# Exploring mutations in a minibinder against fibroblast growth factor

The target is a fibroblast growth factor from Clupeocephala.

Target sequence: MIPAGVERSNPAEGFITHQLLYCRVGIGFHLQILMNGSVSGVHEPSEYSLLKVFAMRPGVVGIRGVKSQLYLCMNQEGNAHGMKKFSNECLFKEQIEENHYNTYSSMNHTGFFLALSKRGQLRKGYRVGRNQACTHFLLLKKRELP

Starting binder sequence: SGELERDYEQLKRIGFAFLGDPDPPNKKKMSKALKKAMKELKKAYKKNDLKAYKKAKKKFIKVMKDFYGPHLAKLLSQ

All structures and binding effects here are computed rather than measured, so they may be mistaken.

## 1. F18->V

The mutant F18->V ranks worse than the starting design. On the binder's first helix, F18 rests against the target's Y22, R24 and L138. Valine keeps the hydrophobic character but is much shorter, and probably cannot span this patch as a ring does. The mutant has no reliably predicted binding position, so its own contacts are unknown. The starting sequence remains the working design.

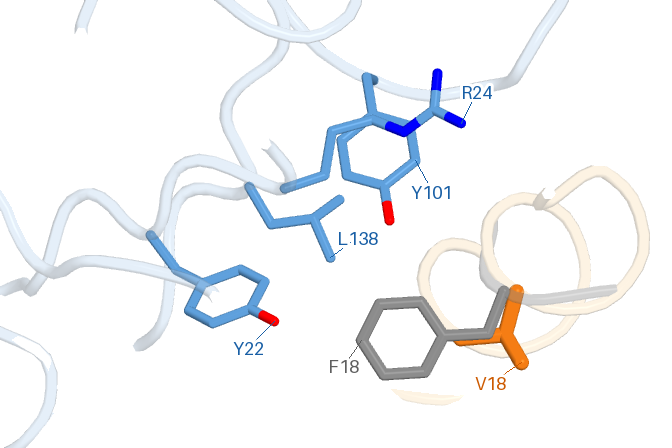
F18->V beside target residues Y22, R24, Y101 and L138, with the old side chain in gray, the new one in orange and the target's residues in blue. Each close-up shows one of several predicted models, with close polar atoms joined by dashes; the text goes by what most predictions agree on, which may be fewer bonds.

## 2. R13->K

With R13->K, the binder comes out behind in the prediction. R13, also on helix 1, forms hydrogen bonds to the target's N102 and to the backbone of its H100. Lysine preserves the positive charge, yet the complex becomes uncertain. Arginine's broad guanidinium group can donate hydrogen bonds to separate partners at once, a geometry that lysine's amine may be unable to copy. R13 stays.

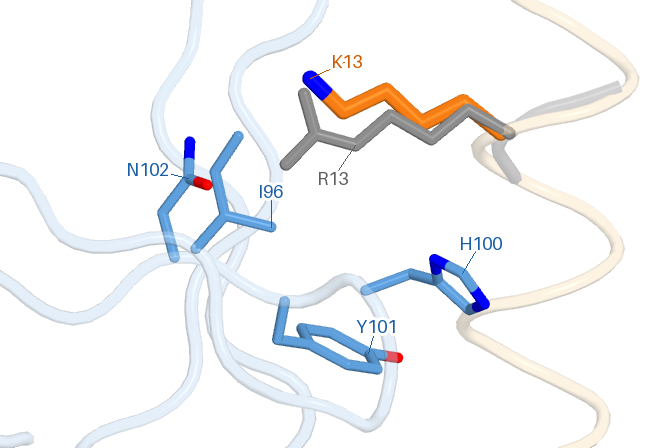
R13->K with the target's I96, H100, Y101 and N102.

## 3. H71->N

H71->N is predicted to weaken binding. H71 sits on binder helix 4 and lies against H43 and E44 in a target loop. Asparagine can mimic some of histidine's hydrogen bonding, but offers less flat surface for packing. That may be the cost here, although the modelled complex is too doubtful to show it. The mutation is dropped.

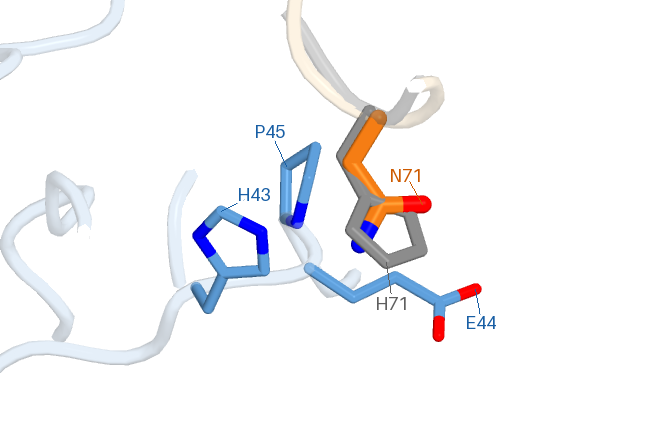
H71->N laid onto the earlier design's pose, near target residues H43, E44 and P45.

## 4. L75->I

The L75->I mutant outperforms the working design in silico. From helix 4, leucine contacts the target's L20, L140 and K142. Isoleucine keeps L20 and L140, and trades K142 for P45. The side chains are equal in size, but isoleucine branches closer to the backbone, which plausibly suits this nonpolar surface of leucine and proline. I75 becomes part of the working design.

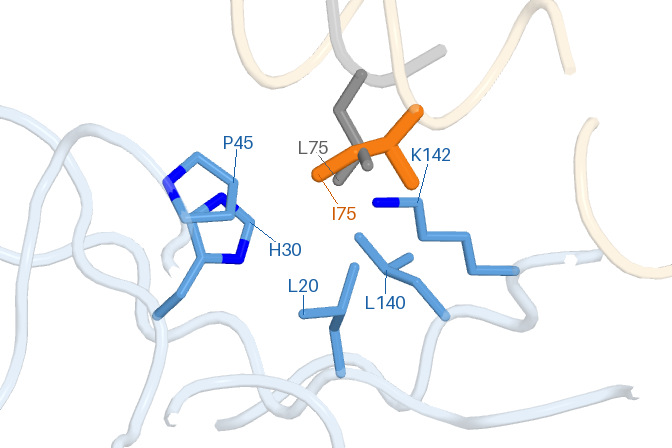
L75->I among target residues L20, H30, P45, L140 and K142.

## 5. R13->P + L76->F

Together, R13->P + L76->F rank far worse. Proline removes the side chain that hydrogen bonds to the target's H100 and N102, and its missing backbone NH is likely to disturb helix 1. On helix 4, L76 only grazes target L140, and phenylalanine adds bulk there. No dependable complex emerges. Proline is the natural suspect, but the effects cannot be separated, and neither mutation is kept.

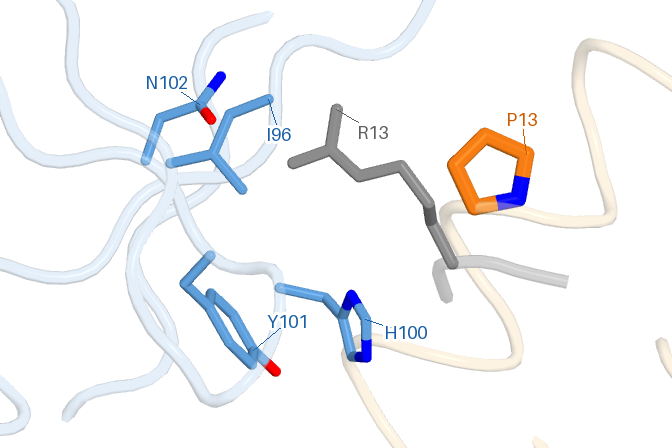
R13->P shown with I96, H100, Y101 and N102 of the target.

## 6. A17->D

The mutant carrying A17->D is expected to be a much weaker binder. The small methyl group of A17, on helix 1, tucks against the target's Y101 and L138. Aspartate would push a larger, charged group against this largely nonpolar surface, probably shedding water with little in return. The prediction cannot place the mutant with any certainty, and alanine is retained.

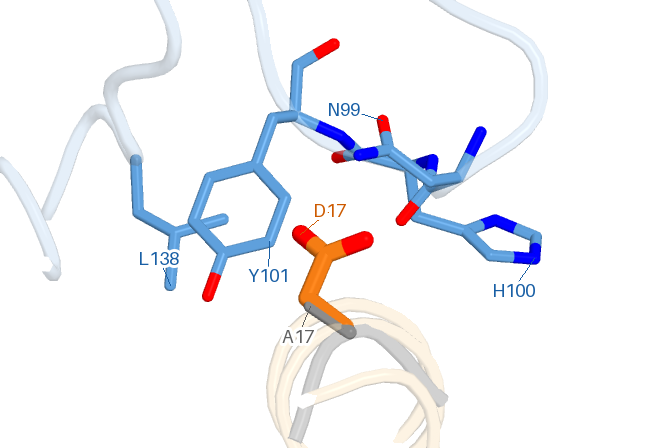
A17->D superimposed on the earlier design's pose, with target residues N99, H100, Y101 and L138.

## 7. F18->E

F18->E comes out far behind in the prediction. Glutamate might look like a partner for the target's R24, but the binder's phenylalanine also meets Y22 and L138, and the mutant finds no convincing way to dock. Any charge attraction apparently fails to repay the lost aromatic packing. A nearby arginine does not by itself call for an acid. The working design keeps F18.

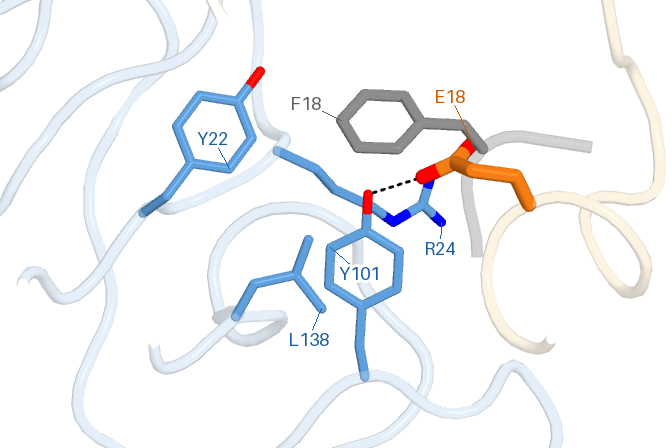
F18->E next to the target's Y22, R24, Y101 and L138.

## 8. F18->W

The F18->W mutant underperforms in silico. Tryptophan still offers an aromatic face to the target's Y22, R24 and L138, but the binder's placement is again unresolved. With smaller valine and charged glutamate also behind, the patch seems to favor phenylalanine's size and shape as well as its hydrophobicity. Tryptophan is not adopted.

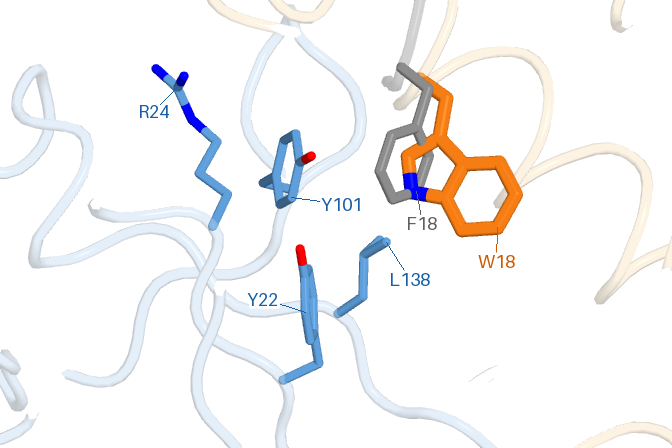
F18->W with target residues Y22, R24, Y101 and L138.

## 9. I14->K

I14->K is predicted to weaken binding greatly. In the working design, I14 on helix 1 leans on L140 in a target strand. The lysine mutant gives no trustworthy contacts to compare, but a likely problem is bringing a charged amine into a hydrophobic contact. It is set aside.

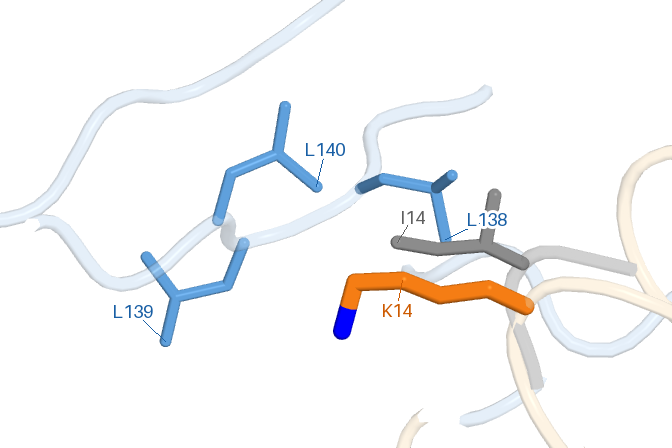
I14->K alongside the target's L138, L139 and L140.

## 10. H71->V

With H71->V, the binder ranks far worse. In the current working design, H71 lies along the target's H43, E44 and P45. Short, branched valine probably cannot cover that loop as the flat imidazole ring does, and it has none of the ring's polarity. Where this mutant would sit is unclear, and H71 is retained.

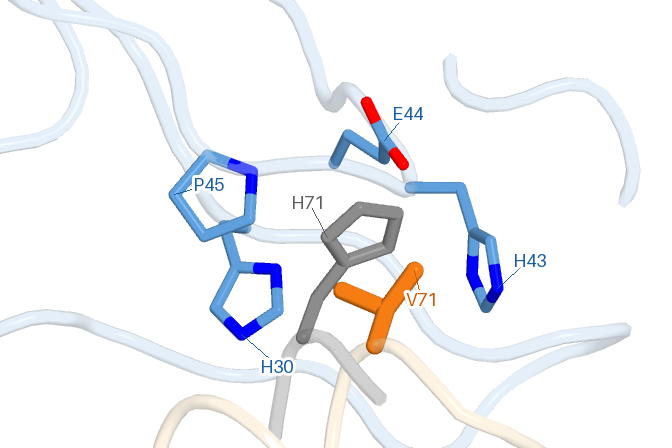
H71->V near target residues H30, H43, E44 and P45.

## 11. H71->R

H71->R underperforms by a wide margin in silico. Arginine could in principle form a salt bridge with the target's E44, but no credible complex supports that idea. Its long, flexible chain may be a poor substitute for a compact ring against H43 and P45 of the same loop. The working design is unchanged.

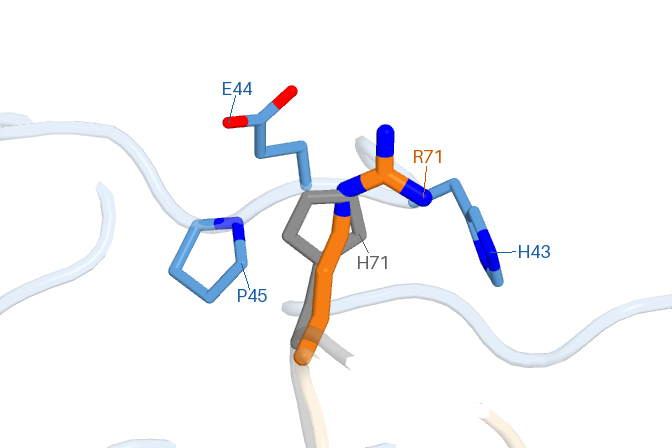
H71->R with the target's H43, E44 and P45.

## 12. H71->Q

The H71->Q mutant is expected to be a far weaker binder. Glutamine is polar and roughly matches histidine in reach, yet the fit against target residues H43 to P45 is no longer predicted reliably. Taken with asparagine, this suggests that an amide cannot stand in for the ring. Histidine stays.

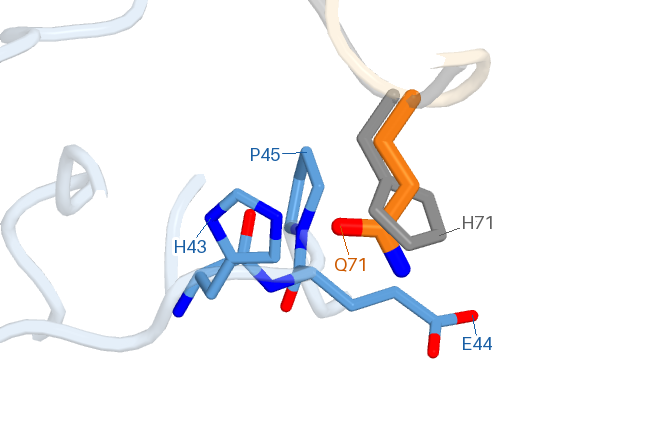
H71->Q overlaid on the earlier design's pose, beside target residues H43, E44 and P45.

## 13. S31->G + H71->V

The pair S31->G + H71->V comes out far behind in the prediction. S31, on binder helix 2, makes no consistent contact with the target, while valine again removes the ring that meets the target's H43 to P45. The resulting arrangement is uncertain. H71->V alone already causes a large setback and could account for this one. Glycine may loosen a helix, but its own effect is unknown. Both mutations are discarded.

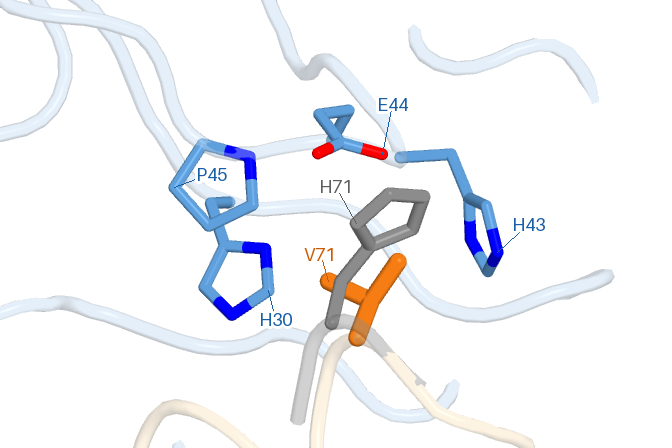
H71->V from the paired mutations, with the target's H30, H43, E44 and P45.

## 14. I14->V

I14->V is predicted to strengthen binding greatly. Isoleucine presses against the target's L140, whereas valine, one carbon smaller, only brushes L138 and L140. These lighter contacts do not explain the gain. Perhaps a smaller side chain lets helix 1 settle more comfortably while, unlike lysine, keeping the site nonpolar. V14 joins I75 in the working design.

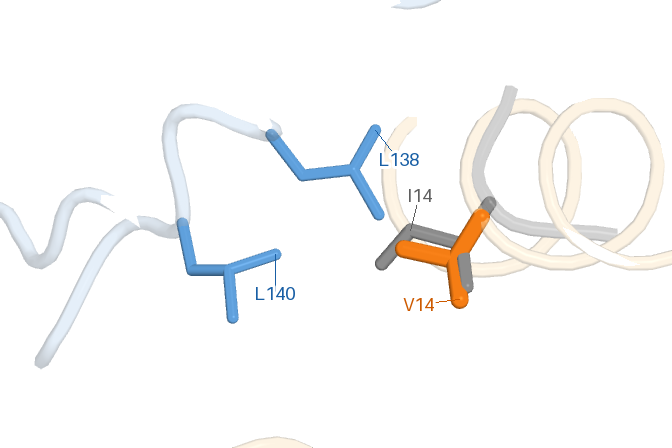
I14->V beside target residues L138 and L140.

## 15. H71->I

The H71->I mutant ranks far worse. The binder shifts on the target, and position 71 leaves the target's H43, E44 and P45 to contact N88. That new contact probably reflects the loss of the original fit more than the discovery of a useful site. As with valine, a branched aliphatic side chain seems unable to replace imidazole, so H71 remains.

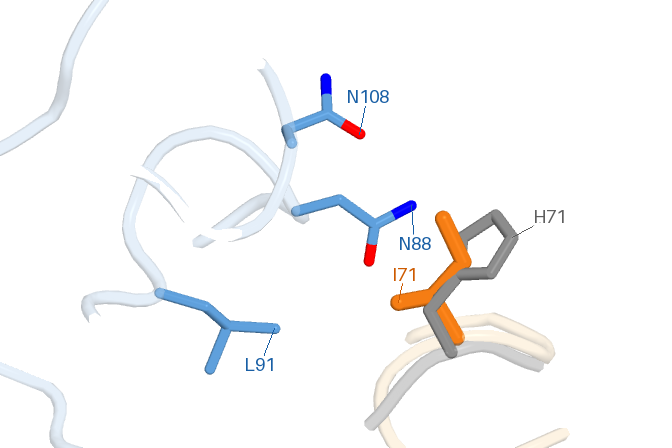
H71->I with the old binder laid onto the new pose, near target residues N88, L91 and N108.

## 16. E3->W + F16->L

Combining E3->W + F16->L gives a mutant that comes out ahead in the prediction. Both positions are on helix 1. E3 lies against the target's R143 and forms a salt bridge with it. Tryptophan gives up the bridge but keeps the packing, possibly helped by the attraction between an aromatic face and a cation. L16 contacts target H100, as F16 does before the change.

Elsewhere, binder V14 now packs against target L138, and binder A17 gains contact with target H100, suggesting a closer seating of the helix. Neither mutation is tested alone, so the credit belongs to the pair, and both are carried forward.

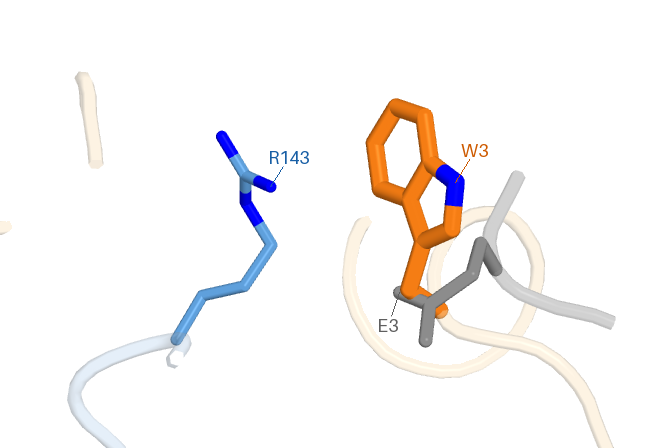
E3->W with the target's R143.

## The resulting design

The best design overall carries E3->W + I14->V + F16->L + L75->I. It ranks far better than the start, and its interface is predicted with confidence.

Final binder sequence: SGWLERDYEQLKRVGLAFLGDPDPPNKKKMSKALKKAMKELKKAYKKNDLKAYKKAKKKFIKVMKDFYGPHLAKILSQ

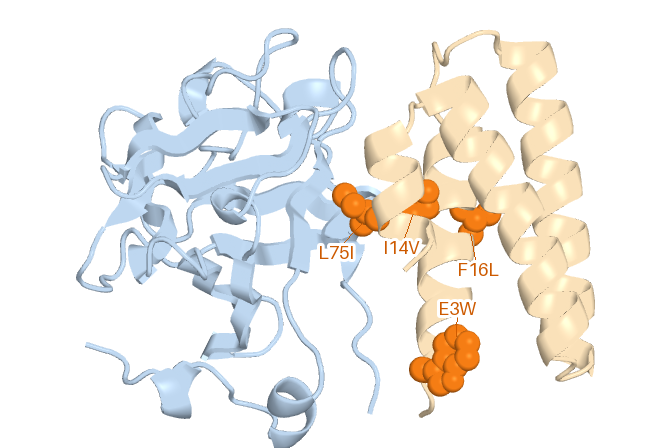
The whole final complex, with the target in pale blue, the binder in pale orange and side chains that differ from the start as orange spheres.

## What this target wants from a binder

On binder helix 1, the predictions favor nonpolar side chains of well-matched size: valine at 14 against target L138, alanine at 17 against H100 and Y101, and phenylalanine at 18 across Y22, R24 and L138. They prefer arginine at 13, which hydrogen bonds to the target's H100 backbone and N102. Tryptophan at 3 and leucine at 16 are favored as a pair, facing target R143 and H100 respectively.

On helix 4, they favor histidine at 71 along the target's H43 to P45, ahead of every replacement tried, and isoleucine at 75 against L20, P45 and L140. The binder's Q10, D21, Y68 and L72 complete the modelled interface, reaching the target's K141 backbone, Y101, R24 and Y22 respectively, but their preferences are untested.

The predictions argue against lysine at binder position 14, acids at 17 or 18, a smaller or larger side chain at 18, and probably proline within helix 1. Even swaps that look conservative, such as lysine for R13 or an amide for H71, are expected to weaken binding.